# Mutating a helical minibinder against an MXAN-0049 immunity domain protein

The binder covers a surface made mostly of loops on the Immunity MXAN-0049 protein domain-containing protein from Flavobacteriales. Its first helix lies along a mix of charged and aromatic side chains, and its second reaches a target helix bearing several arginines. All structures and effects on binding described here come from prediction, not from laboratory tests.

Target: MKYYKLKMKRRFEEEDKVLGHANGEFVPNGAFYFDRIGEGEIIENAPVFDYFHLQSFGEEKDWEWRLQDVHGYMGEYPTHCIWYISDKLKTLLENFKIAPKYHFYETRLLYKGEKLKYWIFQFPIDYFLNVNYEKSFFSIPNENILLNFRNREEFLSVFRAEYRRTKKKLVTKTICFTDSYDLLANNIDILCSERLKQSIEENNIAGFEFSELDYEVVVG

Starting binder: MKEAYLKQQLFDLFQLASEMFKILKRILKTDDEEKDFFYRIEFDKLFDEFIELFSEFVKAVKER

This is the structural model for those sequences.
Amino acid sequence: MKYYKLKMKRRFEEEDKVLGHANGEFVPNGAFYFDRIGEGEIIENAPVFDYFHLQSFGEEKDWEWRLQDVHGYMGEYPTHCIWYISDKLKTLLENFKIAPKYHFYETRLLYKGEKLKYWIFQFPIDYFLNVNYEKSFFSIPNENILLNFRNREEFLSVFRAEYRRTKKKLVTKTICFTDSYDLLANNIDILCSERLKQSIEENNIAGFEFSELDYEVVVG
Amino acid sequence: MKEAYLKQQLFDLFQLASEMFKILKRILKTDDEEKDFFYRIEFDKLFDEFIELFSEFVKAVKER
């Protein structure tokens, strides 16, 4: 299965719109919920977070806020949550295999006097939990020595030691995932399967960009 | 054209800085060694993105 790097698009050809990012400063008791979500807690039965608004730098009356299917966050929001997404994108994602644990939290986005249904996408960083280490290969930066590990514990021990020594991450050469997820992360990159990429494009989901990987991805 | 592009870049820098500060706060708060490590990796990723965007922004301002 082919994978791509997936990022939020930050540059646009159109000149008079500015991409705003979701700020939940007016959500009642927002800090209480956002801190827990940002620590990785999945909150079952969370309230509808009413409301977020798009915030940007500069004078709001001088341009139109760009509304799209993918936004980042600003101000009051849960950290480690990957994106603030439209109901259209949320519905699309429900047809795909997302990494082992994730959650969607319903919100309202106040935009031009209307409250739209948008979602906080809690996508916990995997921390290399779904990796078959015996089939994965890494290297130390600027060295051509391949490293292979028996398990996650051995991987993390070496990764932490090398990071402390060099201040650089181990370089992924081949990563073997234990399952064929359509959307996953390795704390370095967010990866999107080709089938998810095609669906995003076919459905005109606005706000993503894709790029090629510089390492091999296998499933097994 | 160019003015909106510069404003968007500046906003992206501010947004990235905000994320970096929030991650730093989590690093200072946690006593979990594994969380501390992955937060530092996340900070480094944000910092690299910030530096890259900052370099592009400075170049665009100088060419204005």

Each mutant is built on and compared with the baseline, the best design so far. Mutations always refer to the binder.

Mutant 1. L16I with R26Y scores level with the baseline. Ile16 rests against target Arg10, which leucine only grazes. Tyr26 gives up arginine's salt bridge to target Glu39 and hydrogen bond to Thr79, but lies against both and hydrogen-bonds to Asp35. These exchanges may offset one another, and neither mutation is kept.

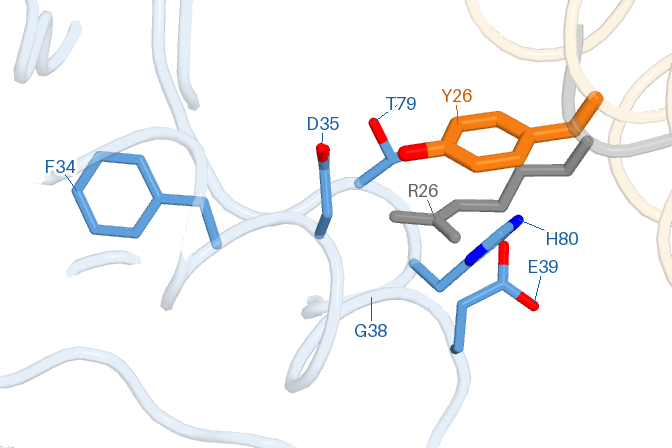
R26Y near target Asp35, Glu39 and Thr79, with the old side chain gray, the new one orange and target residues blue. Here and below, any dashes link polar atoms that lie close in one sampled model; the description keeps to bonds found in a majority of the models.

Mutant 2. M1F and K7Q leave the score essentially unchanged. Binder position 1 has no lasting contact with the target as either residue. Gln7 lies against target Trp63 as lysine does, suggesting that this contact does not need a positive charge. The baseline stands.

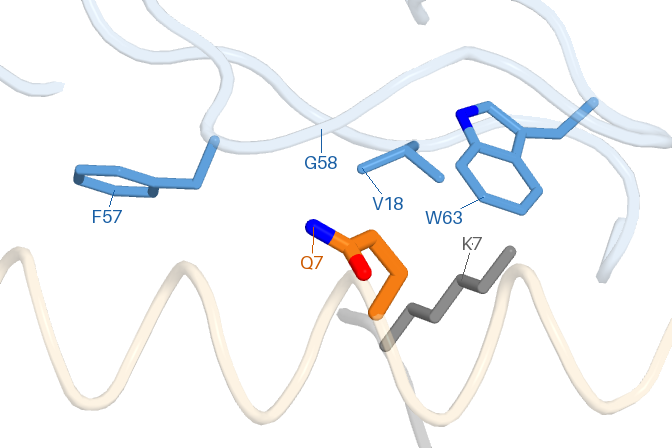
K7Q with target Val18, Phe57 and Trp63.

Mutant 3. F38M alone is neither superior nor inferior by the score. Binder Phe38 nestles among target Tyr127, Phe128, Leu156 and Asn187, whereas methionine retains only Tyr127. A flexible hydrophobic chain is apparently tolerated despite the reduced packing, but it offers no advantage and Phe38 stays.

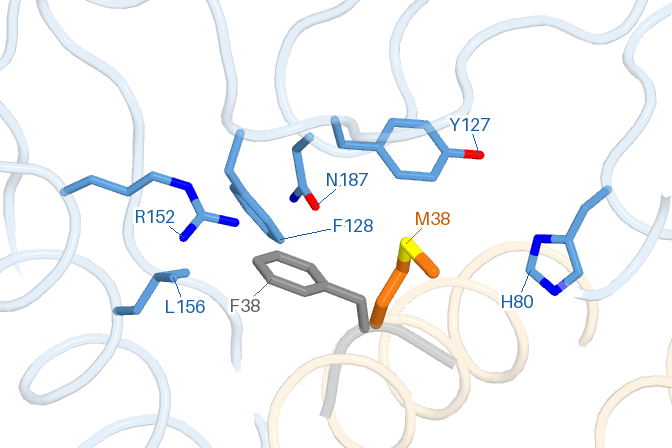
F38M among target Tyr127, Phe128, Leu156 and Asn187.

Mutant 4. Combining M1E, E19A and I41T gives a tie with the baseline. Glu1 just brushes target Asp16, and binder position 19 is marginal to the interface before and after. The smaller, more polar Thr41 keeps isoleucine's contact with target Lys169 but loses Tyr163. None of these mutations is retained.

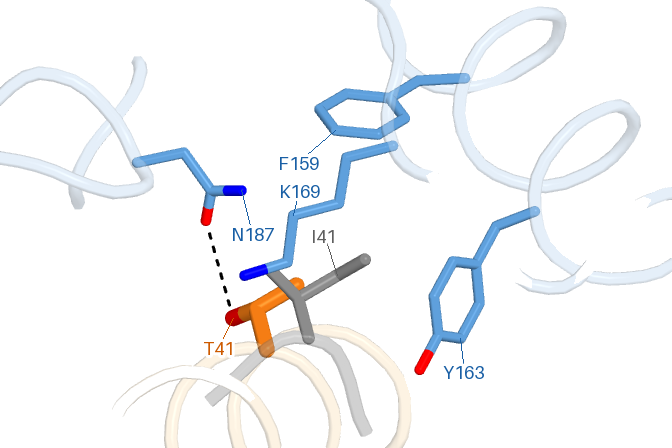
I41T beside target Phe159, Tyr163 and Lys169.

Mutant 5. E33D makes no clear difference to the score. Binder Glu33 forms a salt bridge with target Arg164, while aspartate, one methylene shorter, hardly reaches Arg160 or Arg164. That bridge seems dispensable on its own, though the baseline keeps Glu33.

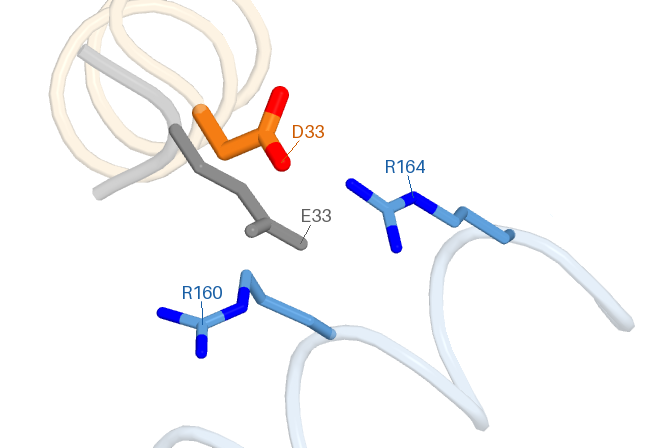
E33D facing target Arg160 and Arg164.

Mutant 6. Q15M, F38Y and I41T together are inferior by the score. Met15 still touches target His21, but lacks the amide through which glutamine hydrogen-bonds to Arg10 and the Tyr73 backbone. Tyr38 keeps only target Tyr127, and Thr41 makes just glancing contact with Phe159 and Lys169. Since I41T and thinner packing at position 38 are tolerated in mutants 4 and 3, the lost hydrogen bonds are a plausible cause. The added tyrosine hydroxyl or the accumulated losses could also be responsible. All are discarded.

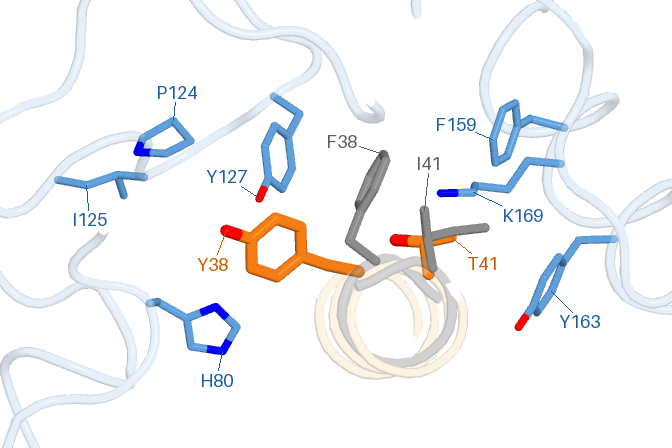
F38Y and I41T with target His80, Tyr127, Phe159, Tyr163 and Lys169.

Mutant 7. With F11L, L16F and E33D, the score stays about where it is. Leu11 preserves much of phenylalanine's packing, including target His21, Phe57 and Met74, so an aromatic ring may be unnecessary there. Phe16 settles against target Arg10, and Asp33 again loses the bridge to Arg164. The baseline is unchanged.

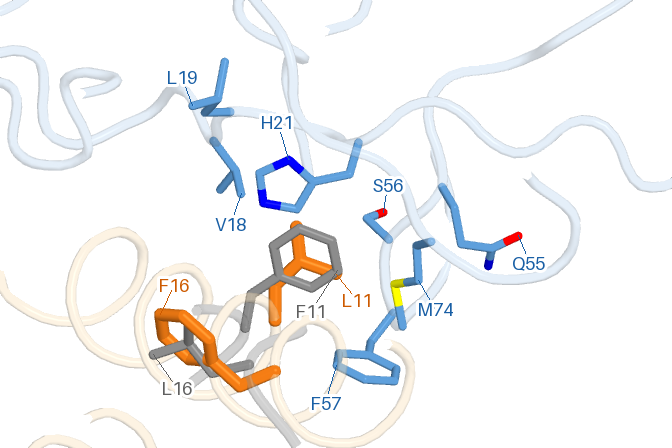
F11L and L16F, shown with target His21, Ser56, Phe57 and Met74.

Mutant 8. K7R, E34M and E42D produce a comparable score. Arg7 loses lysine's contact with target Trp63. Met34 trades a salt bridge to target Arg152 for packing against Leu156 and Arg160. Asp42 preserves glutamate's hydrogen bond to target His80 and adds one to Tyr127, so either acid appears to fit. The set is not adopted.

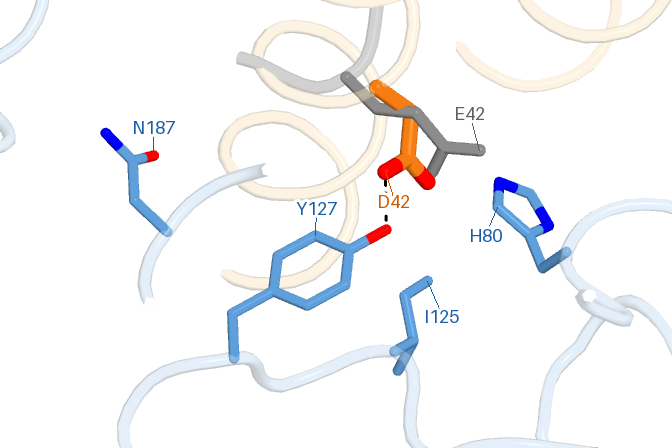
E42D near target His80, Tyr127 and Asn187.

Mutant 9. D12N is superior by the score and becomes the baseline. Binder Asp12 forms a salt bridge with target Arg10, whereas the neutral asparagine lies against that residue and hydrogen-bonds to its backbone. Unlike a carboxylate, an amide can donate a hydrogen bond, which may suit this loop better. Target Arg10 also gains a salt bridge with binder Glu49 and packing from Leu16, while binder Gln8 picks up target Phe12. The gain belongs to this single mutation, though it may act partly through those neighbors.

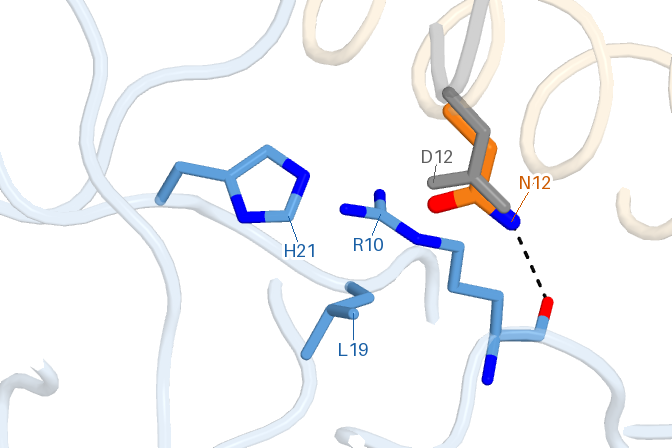
D12N beside target Arg10, Leu19 and His21.

Mutant 10. F11I scores on a par with the new baseline. There, binder Phe11 contacts target Val18, Ser56, Phe57 and Trp63, and isoleucine exchanges Ser56 for Trp65. Like leucine, it seems an adequate hydrophobic substitute without being a better one, and it is not kept.

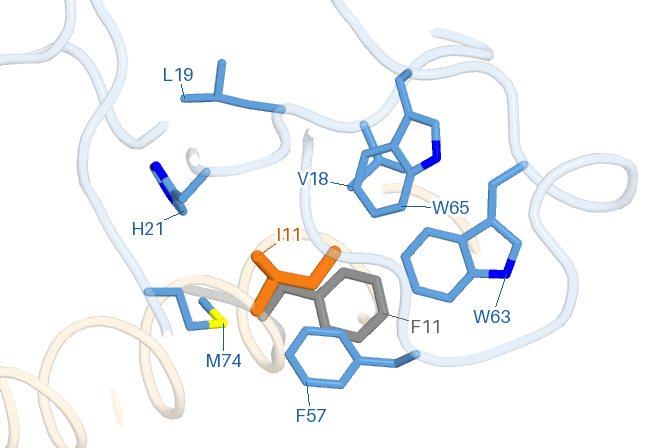
F11I among target Val18, Phe57, Trp63 and Trp65.

Mutant 11. For A4L, the score shows no real change. Binder Ala4 touches target Asp16, and the longer leucine touches Lys17 instead. The added bulk seems merely to move the contact along the loop, so Ala4 remains.

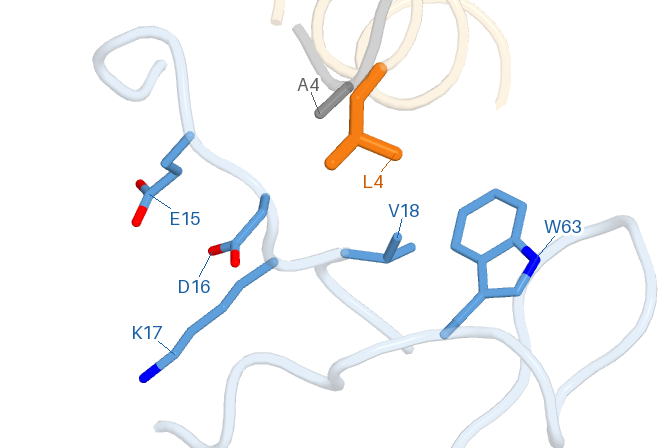
A4L next to target Glu15, Asp16 and Lys17.

Mutant 12. Q9K plus R40H matches the baseline by the score. Binder Gln9 only skims target Arg10 and Arg11, and lysine, which shares their charge, makes no steady contact. His40 lies against target Tyr163 just as arginine does. Little seems to be at stake in either exchange, and neither is carried forward.

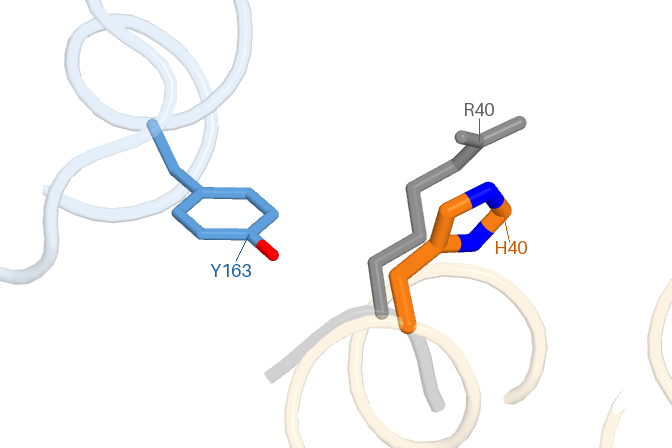
R40H with target Tyr163.

Mutant 13. K7A, F11S and K22N yield a design superior by the score, and all enter the baseline. Ala7 still touches target Trp63. Ser11 sheds most of phenylalanine's packing but keeps target Phe57 and hydrogen-bonds to the Leu19 backbone. Asn22 replaces lysine's hydrogen bond to the target Gly75 backbone with one to Tyr77, and stays against Thr79. On the second helix, binder Glu42 gains a hydrogen bond to target Tyr127, and binder Lys45 a salt bridge to target Asp189. Shorter side chains may let the first helix settle against the loops, but no mutation can be credited individually.

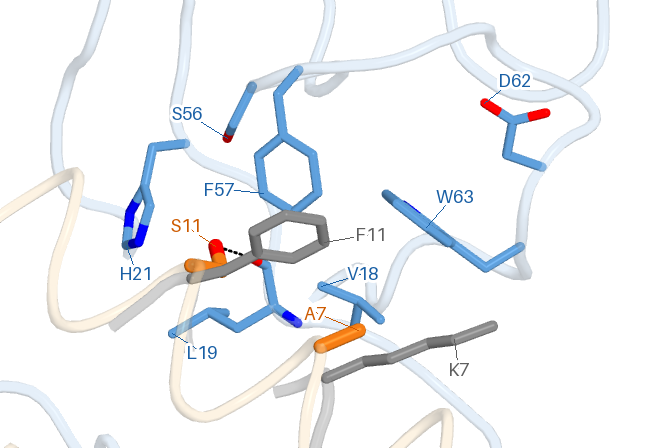
F11S and K7A with target Val18, Leu19, Phe57 and Trp63.

Mutant 14. A4L, now on this baseline, is indistinguishable from it by the score. Leucine extends alanine's contact with target Asp16 to include Glu15 and Trp63. Broader packing here is apparently not enough, and the mutation is again dropped.

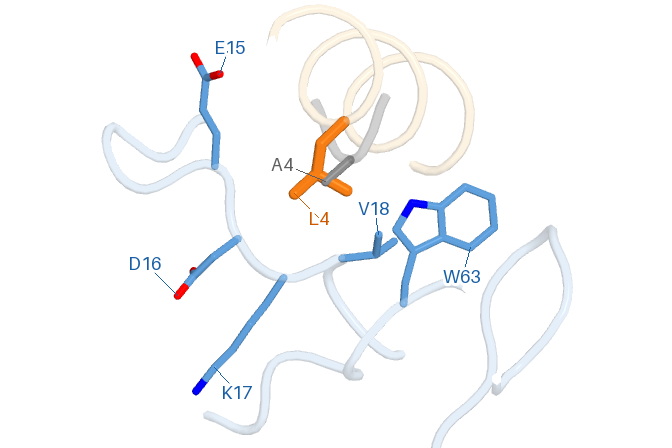
A4L near target Glu15, Asp16 and Trp63.

Mutant 15. The pair A4I and Y5H is superior by the score and is kept. Ile4 spreads beyond target Asp16 to Glu15 and Lys17. His5 lies against target Glu15, as tyrosine does, and adds a hydrogen bond to it. Elsewhere, binder Ser11 gains a hydrogen bond to target His21 and binder Glu33 a salt bridge to target Arg160, while the bridge to Asp189 disappears. The neutral results with leucine suggest that bulk at position 4 is insufficient. The benefit could come from isoleucine's branched shape, from histidine or from both.

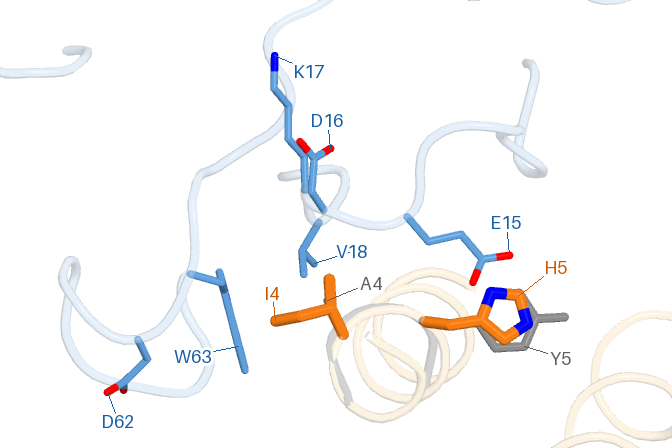
A4I and Y5H alongside target Glu15, Asp16 and Lys17.

Mutant 15 is the best design overall, carrying A4I, Y5H, K7A, F11S, D12N and K22N. It is far superior to the starting binder by the score, and its interface is predicted with confidence.

Final binder: MKEIHLAQQLSNLFQLASEMFNILKRILKTDDEEKDFFYRIEFDKLFDEFIELFSEFVKAVKER

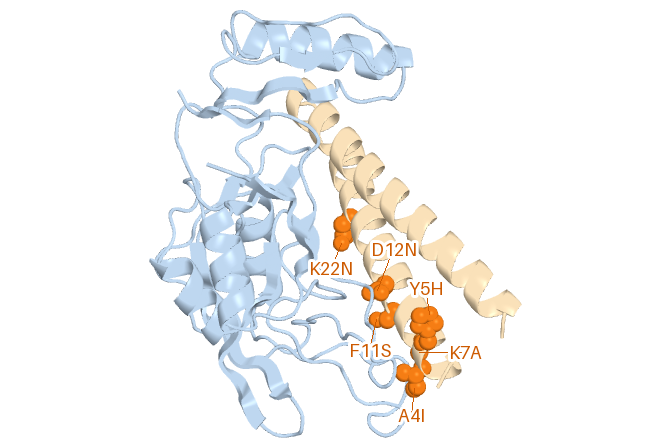
The final complex, with the target pale blue, the binder pale orange and side chains that differ from the start as orange spheres.

On the first helix, the predictions favor compact side chains that hydrogen-bond to the target's loops. The clearest case is a neutral amide at binder position 12, facing the target Arg10 backbone. Ala7, Ser11 and Asn22 are favored as a group, against target Trp63, Leu19 and Tyr77 respectively, and Ile4 and His5 as a pair along target Glu15 to Lys17. Binder Gln8 and Gln15 supply further backbone hydrogen bonds, and Arg26 pairs with target Glu39.

On the second helix, the modelled interface rests on hydrophobic Phe37, Phe38 and Ile41, which cover target Tyr127, Phe128, Leu156, Phe159 and Tyr163. Around them, binder Glu42 hydrogen-bonds to target His80, and other glutamates meet the target's arginines. Some of these contacts can be lost without a clear penalty, but no mutant altering this helix improves on its baseline. The predictions argue against removing the Gln15 amide while also disturbing positions 38 and 41. They also give no reason to pursue packing or salt bridges for their own sake, since leucine at position 4 brings no gain and position 12 does better without its charge.